Student: The target is an XRE family transcriptional regulator from Eubacteriales, possibly just one domain of it: MGRRINEKNAKKHKVNICGEWIKYVRTGHYDKYHPKISQDTLIARLQTRGLMMKRSSLSRIETGCRALTDLEVVYFAEALRVPVTFLYEGTNKQMPKTEDLSSMVAERDEKELE

The starting design is an 87-residue minibinder: SREDEEITFEEARRLLRRSLEEVRRRYPDMSPSEEAEYLRFGLAYLEKAREHARGELIAYGDARFAIRWAVEDIEALLALRRRRARQ

This is the structural model for those sequences.
Amino acid sequence: MGRRINEKNAKKHKVNICGEWIKYVRTGHYDKYHPKISQDTLIARLQTRGLMMKRSSLSRIETGCRALTDLEVVYFAEALRVPVTFLYEGTNKQMPKTEDLSSMVAERDEKELE
Amino acid sequence: SREDEEITFEEARRLLRRSLEEVRRRYPDMSPSEEAEYLRFGLAYLEKAREHARGELIAYGDARFAIRWAVEDIEALLALRRRRARQ
Repeated sequence: MGRRINEKNAKKHKVNICGEWIKYVRTGHYDKYHPKISQDTLIARLQTRGLMMKRSSLSRIETGCRALTDLEVVYFAEALRVPVTFLYEGTNKQMPKTEDLSSMVAERDEKELE
Repeated sequence: SREDEEITFEEARRLLRRSLEEVRRRYPDMSPSEEAEYLRFGLAYLEKAREHARGELIAYGDARFAIRWAVEDIEALLALRRRRARQ
């Protein structure tokens, strides 16, 4: 018996914002010094830094289906050899809009357009 | 500065092979297949650097970065192998 709630929830939300940029760097799109590497290579880099990670967990991180802690984001930035800020901002054209995440909190539109 | 000096891709490949001898000395239990993987990492990193360089010339510093990354990656994979064997 299928549950339509699960399908709709899966479509609505990712539970991390860094996973797409982790994949972007890992697959060779960051710059000339960051060619594509395998998931096992990234896992190996993480483990030498003290973060144990299964391949399935990395796959779920990259698709946005597994939450990331702030500490884990630091490990990823170091293993991928990129600034932490890139993993949050990516292409850097647009931060996530606070109005989409905190619509109950009063926030001036002029501040968001600075 | 030496970092900005240009070398040929062939010279960069020779640097990669020389670095393999140092890695083998540090990790004498490295298998032939792991040596091939190290060279594959290094060649991929050098090819990426060449895509952004003129013809057959790349900056010495770029070649050094590519080699450093290949060394780091093979060391990480050896450590992962060792950890999995202890389980």

Where do they meet?

Tutor: The binder's second and third helices cover a target loop containing Lys32, Tyr33 and Pro35, a target helix bearing Thr41, Ala44 and Arg45, and the target's Arg81. All structures and outcomes here are computed, not measured. Each trial modifies the current lead, the best design so far, and is compared with it.

Student: What do the binder replacements Lys48Val and Leu77Lys do?

Tutor: They are predicted to destabilize the complex. Lys48, in the second helix, hydrogen-bonds to the backbone of target Gly28 and lies against Lys32 and Pro35, while Leu77, in the third, covers target Ala44. The variant has no reliable placement, but valine cannot make that bond, and lysine may suit a nonpolar patch poorly.

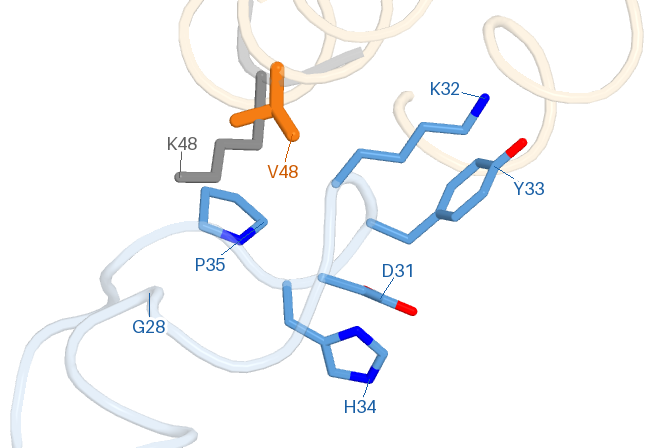
Lys48Val overlaid on the earlier pose near target Gly28, Lys32 and Pro35, with the old side chain gray, the new orange and target residues blue. Throughout, dashed lines are the polar contacts of just the one model drawn; only those that persist from model to model count as bonds in the text.

Student: And Trp69Met with Ala76Tyr, in the third helix?

Tutor: Predicted binding is weaker. Trp69 rests against target Tyr33 and Arg81, and Ala76 against target Ala44. The new arrangement is uncertain; losing the ring could hurt, as could crowding a tyrosine into an alanine's space.

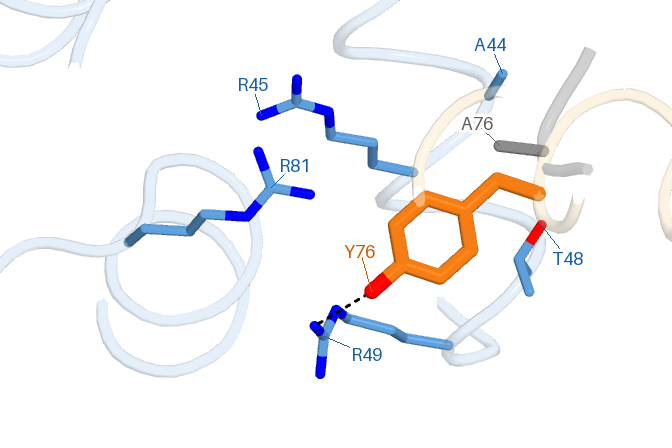
Ala76Tyr near target Ala44, Arg45 and Thr48.

Student: How about Asp62Ser with Leu77Glu?

Tutor: This variant is predicted to bind more weakly. Asp62 forms a salt bridge with target Lys32 and a hydrogen bond with Tyr33. No dependable pose emerges, but serine lacks the charge for that bridge, and glutamate would bring charge to the target's nonpolar Ala44.

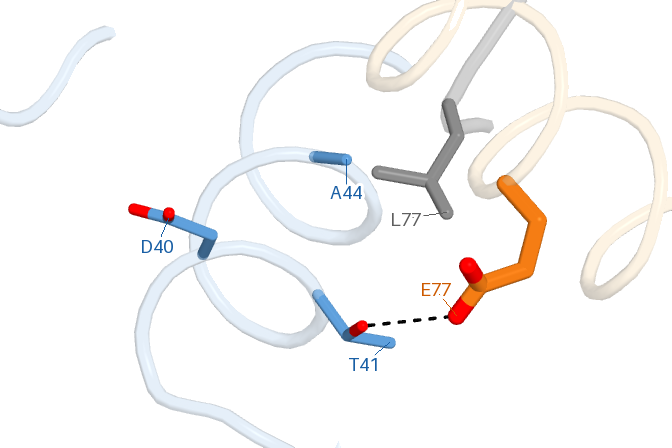
Leu77Glu near target Asp40, Thr41 and Ala44.

Student: What about Tyr45Phe and Lys48His, in the second helix?

Tutor: Predicted binding is about unchanged. Phenylalanine loses the tyrosine's hydrogen bond to target Arg45 and trades contact with Ile37 for Tyr33, keeping Pro35. Histidine preserves the bond to the target's Gly28 backbone and adds one to Asp31's, so gains and losses may cancel. The starting design stays.

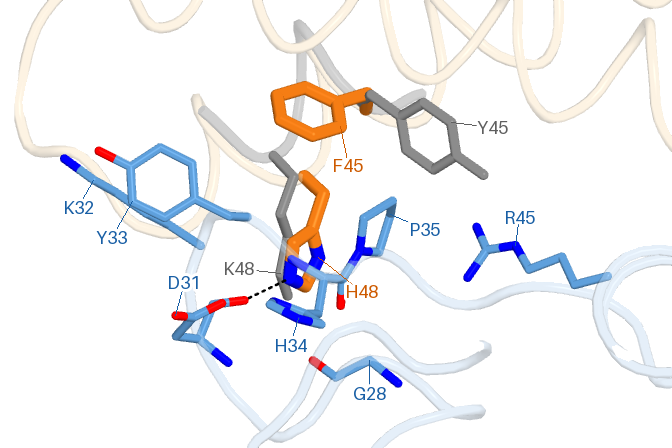
Lys48His and Tyr45Phe with target Gly28, Asp31, Pro35 and Arg45.

Student: And Phe65Ile with Trp69Phe?

Tutor: Together they are predicted to stabilize the complex greatly, making this the current lead. Ile65 still meets target Tyr33, while Phe69 keeps Arg81 and leaves Tyr33. Binder Tyr45 gains a hydrogen bond to target Arg81, and binder Lys48 now contacts target His34. Smaller hydrophobic side chains perhaps let the surfaces settle together, though neither replacement can be credited alone.

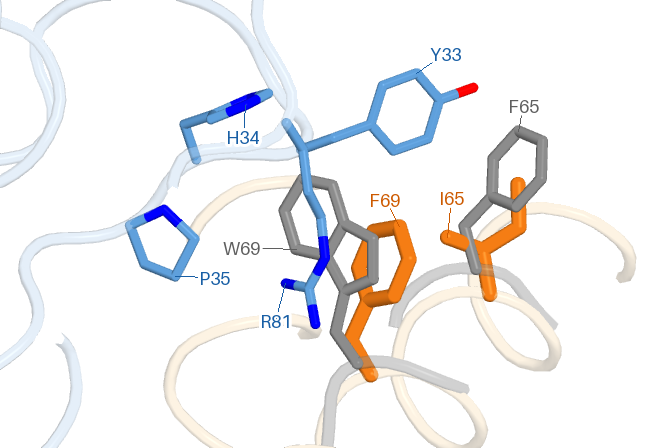
Trp69Phe and Phe65Ile beside target Tyr33 and Arg81.

Student: What happens with Leu57Arg and Leu78Ile?

Tutor: Predicted binding is much weaker. Neither position, in the second strand and third helix respectively, steadily touches the target before or after, although binder Lys48 loses target His34. An effect on the binder's own fold is possible.

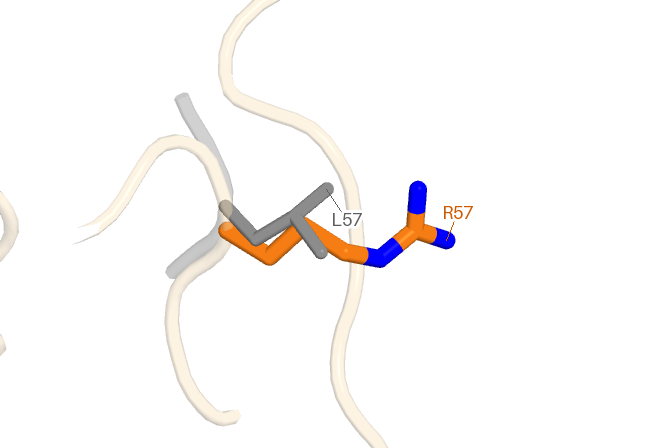
Leu57Arg, with no target residue close enough to draw.

Student: And Phe9Met with Ala49Leu?

Tutor: The pair is predicted to bind more tightly and joins the current lead. Position 9, in the first helix, has no steady target contact either way. Ala49 only grazes target Lys32, whereas leucine nestles against both Lys32 and Tyr33. Filling that space plausibly helps, though Met9 may contribute indirectly.

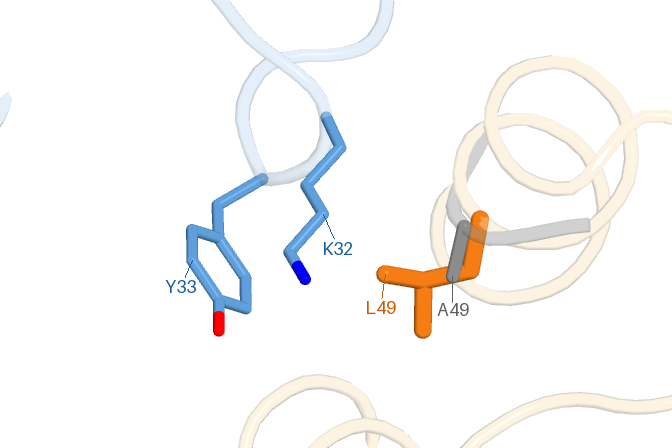
Ala49Leu beside target Lys32 and Tyr33.

Student: What of Arg14Glu, in the first helix, and Ser31Thr, in a loop?

Tutor: They are predicted to destabilize the complex severely. Old and new side chains alike lack lasting contact with the target, so the contacts offer no explanation.

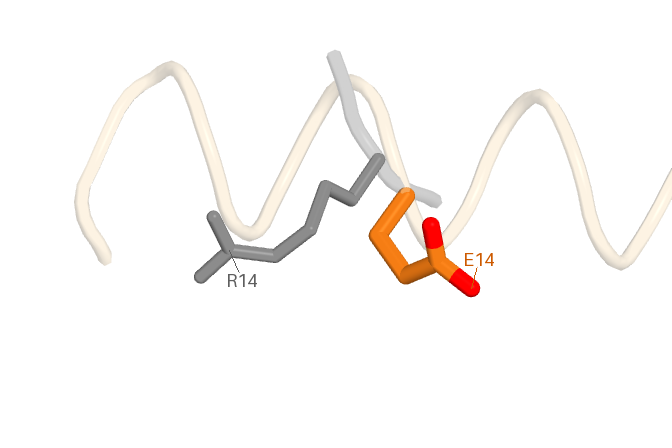
Arg14Glu, with no target residue in range.

Student: Suppose Glu6Leu, in the first strand, accompanies Leu57Arg?

Tutor: That design is predicted to bind far more weakly. Neither position engages the target in either form. Both variants containing Arg57 suffer, which suggests that the leucine supports the binder's structure.

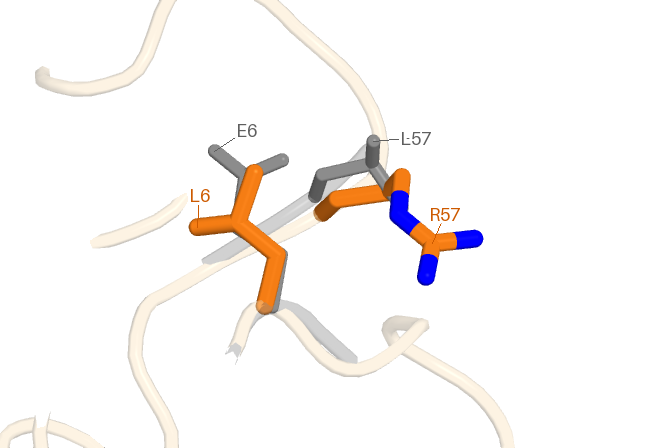
Glu6Leu and Leu57Arg, with no target residue nearby.

Student: And Glu6Leu with Glu51Arg, in the second helix?

Tutor: Predicted binding hardly changes, and the current lead stays. Neither position holds a target contact before or after. Leu6 seems tolerable here, which strengthens the suspicion of Arg57 in the previous trial.

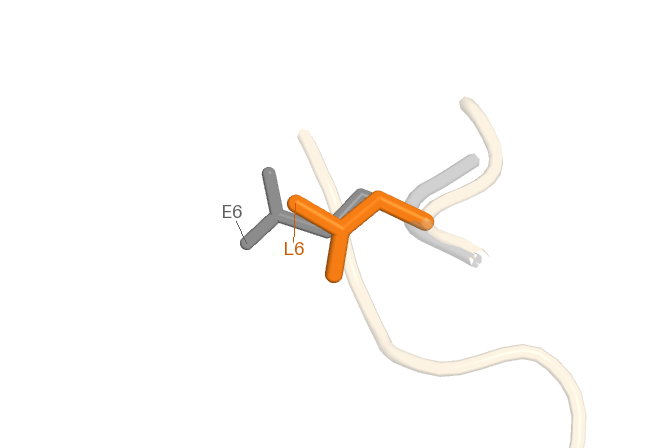
Glu6Leu, with no target residue close enough to show.

Student: How do Leu49Trp and Ala79Glu fare?

Tutor: Predicted binding is far weaker. Leu49 fits against target Lys32 and Tyr33, while Ala79, in the third helix, makes no steady contact. The variant cannot be placed with confidence; tryptophan may be too bulky, but the glutamate could also be responsible.

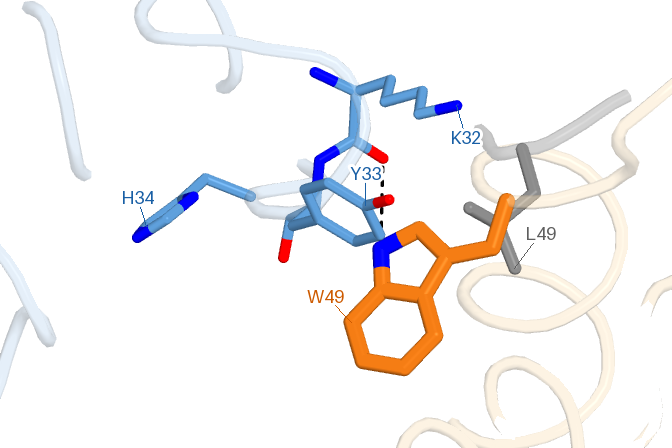
Leu49Trp near target Lys32, Tyr33 and His34.

Student: What about the binder's Ala44Leu with Tyr45Phe?

Tutor: A large destabilization of the complex is predicted. Leucine, like alanine, only brushes target Pro35, and now Lys36 too. Phenylalanine keeps Pro35 but has no hydroxyl to bond with target Arg45 and Arg81. The earlier Phe45 variant may have escaped because it also carried His48, or because its parent had no such Arg81 bond to lose.

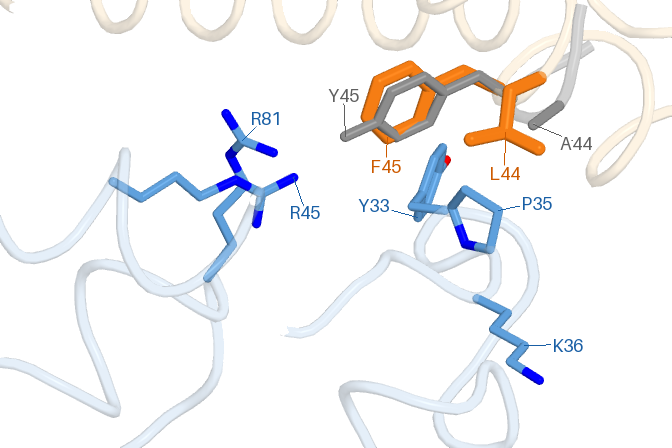
Tyr45Phe and Ala44Leu near target Pro35, Lys36, Arg45 and Arg81.

Student: And Phe41Tyr with Tyr45Ser, both in the second helix?

Tutor: The result is predicted to bind much more weakly. Phe41 scarcely reaches target Thr41, whereas tyrosine there contacts Pro35 and Ile37 and hydrogen-bonds to Arg45. Ser45 retains target Pro35 but loses both arginine bonds. The new tyrosine apparently cannot substitute for the old, perhaps because it misses Arg81.

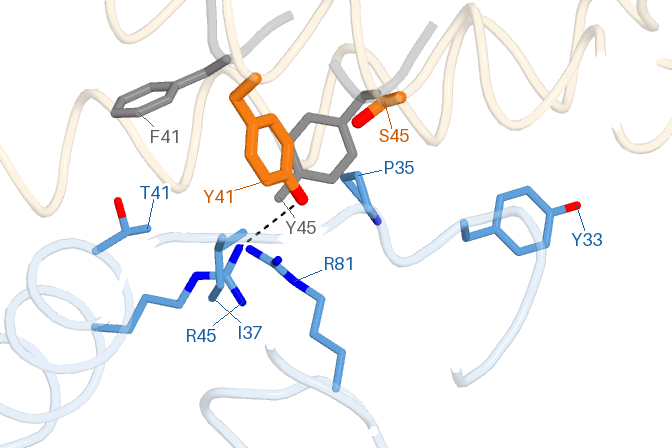
Tyr45Ser and Phe41Tyr with target Pro35, Ile37, Arg45 and Arg81.

Student: What do Lys48Asn and Phe69Tyr do?

Tutor: They are predicted to destabilize the complex. Tyr69 meets target Arg81 as phenylalanine does. The shorter Asn48 keeps target Pro35 and bonds to the Lys32 backbone, but gives up the Gly28 bond and the packing with Lys32 and His34, which seems the likelier cost.

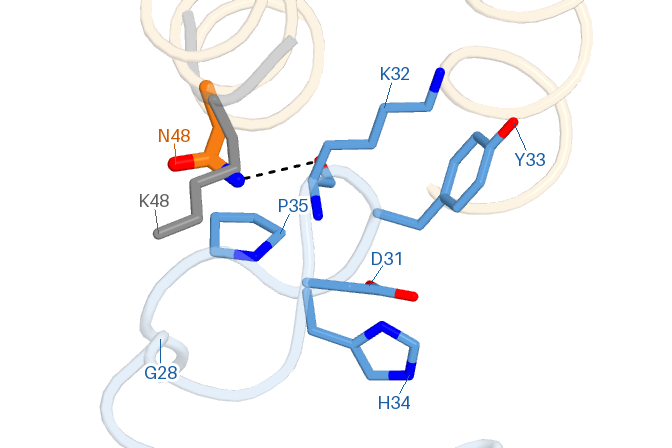
Lys48Asn beside target Gly28, Lys32, His34 and Pro35.

Student: And Lys48Val with Arg83Ala?

Tutor: Predicted binding is much weaker. Lys48 grips the target loop, and Arg83, late in the third helix, lies against target Gln47 and Met52. The variant's pose is unresolved, but shortening both could loosen opposite ends of the interface.

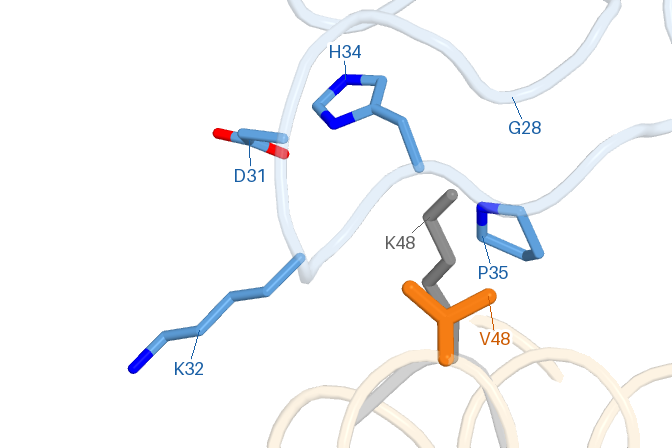
Lys48Val overlaid on the earlier pose near target Gly28, Lys32, His34 and Pro35.

Student: How about Phe41Ile with Arg83Lys?

Tutor: Predicted binding is stronger, and both enter the current lead. Ile41 drops the faint contact with target Thr41, and Lys83 only skims target Gln47 and Met52. Meanwhile binder Leu77 regains the contact with target Ala44 seen in the starting design. The helix may seat better, though these contacts explain the gain only partly.

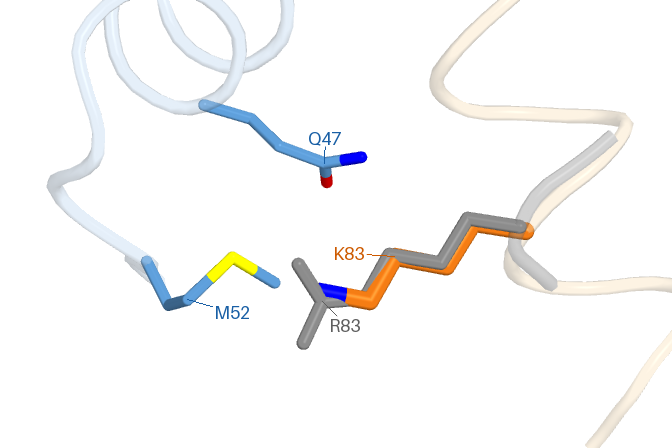
Arg83Lys near target Gln47 and Met52.

Student: What follows from Asp73Ser and Ala76Ser?

Tutor: These are predicted to destabilize the complex greatly. Asp73, in the third helix, touches target Thr41 and forms salt bridges with Arg45 and Arg81; Ala76 meets target Ala44. No trustworthy pose results, but the replacements remove a charge facing two arginines and make a nonpolar contact site polar.

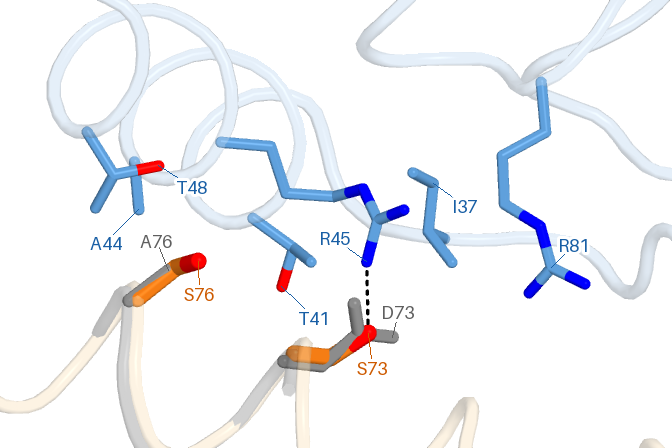
Asp73Ser and Ala76Ser near target Thr41, Ala44, Arg45 and Arg81.

Student: And Asp73Ser with Leu80Ile?

Tutor: This design is predicted to bind far more weakly. Ser73 manages just a hydrogen bond to target Arg45, and binder Tyr45 loses its bond to target Arg81. Ile80 keeps leucine's contacts with target Ala44 and Gln47 and adds Thr48, while binder Ala76 gains target Arg45. The extra packing apparently cannot repay the lost salt bridges.

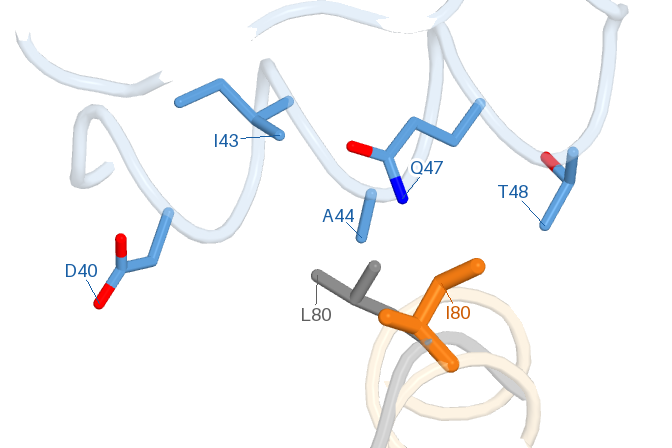
Leu80Ile beside target Ala44, Gln47 and Thr48.

Student: What about Lys48Gln with Asp73Ser?

Tutor: Predicted binding is much weaker, and the variant's placement is uncertain. The replacements alter both the lysine holding the target loop and the aspartate bridging its arginines. Every Ser73 variant fares badly, implicating the lost charge, although it always comes with another replacement.

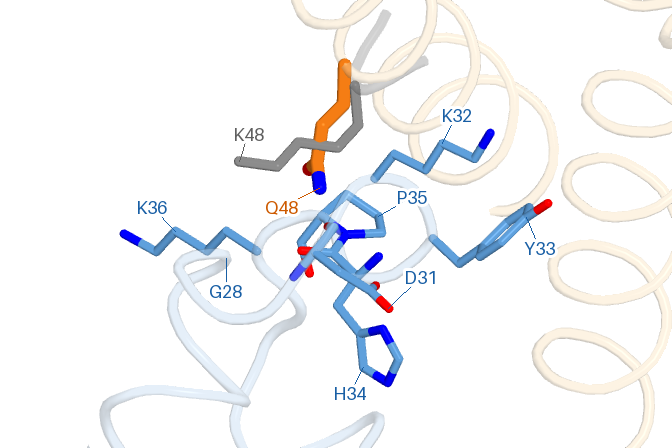
Lys48Gln overlaid on the earlier pose near target Gly28, Lys32, His34 and Pro35.

Student: Which design is best overall?

Tutor: The one carrying Phe9Met, Phe41Ile, Ala49Leu, Phe65Ile, Trp69Phe and Arg83Lys. It is predicted to bind far more tightly than the start, with a confidently modelled interface: SREDEEITMEEARRLLRRSLEEVRRRYPDMSPSEEAEYLRIGLAYLEKLREHARGELIAYGDARIAIRFAVEDIEALLALRRKRARQ

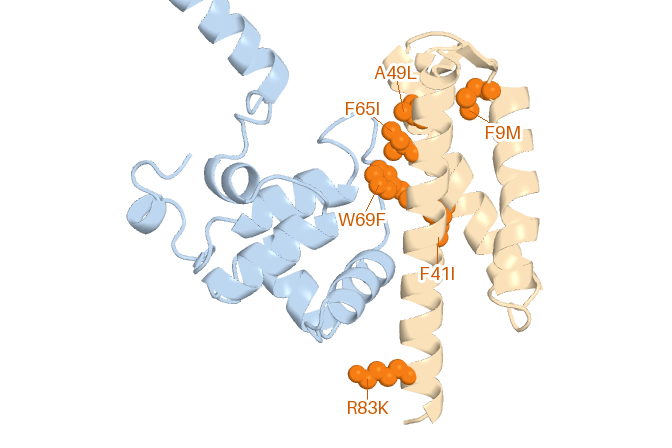
The final complex, with the target pale blue, the binder pale orange and side chains that differ from the start as orange spheres.

Student: So what does this target want from a binder?

Tutor: The predictions favor acidic and hydrogen-bonding groups facing its arginines. Binder Asp73 pairs with target Arg45 and Arg81, and the hydroxyl of binder Tyr45 bonds to both. Binder Glu72 and Phe69 add a salt bridge and an aromatic ring against target Arg81.

At the target loop, they favor a side chain at binder position 48 that reaches the Gly28 backbone, lysine or possibly histidine. Moderately sized hydrophobic residues, binder Leu49 and Ile65, suit target Tyr33, while binder Asp62 and His52 meet target Lys32. Over target Ala44, they favor the nonpolar set of binder Ala76, Leu77 and Leu80.

With the caution that every replacement comes paired, the binder changes to avoid are removing the acid at 62 or 73, dropping the hydroxyl at 45, putting valine, asparagine or glutamine at 48, placing large rings at 49 or 76, and charging 77. Positions away from the target also deserve care, especially Leu57.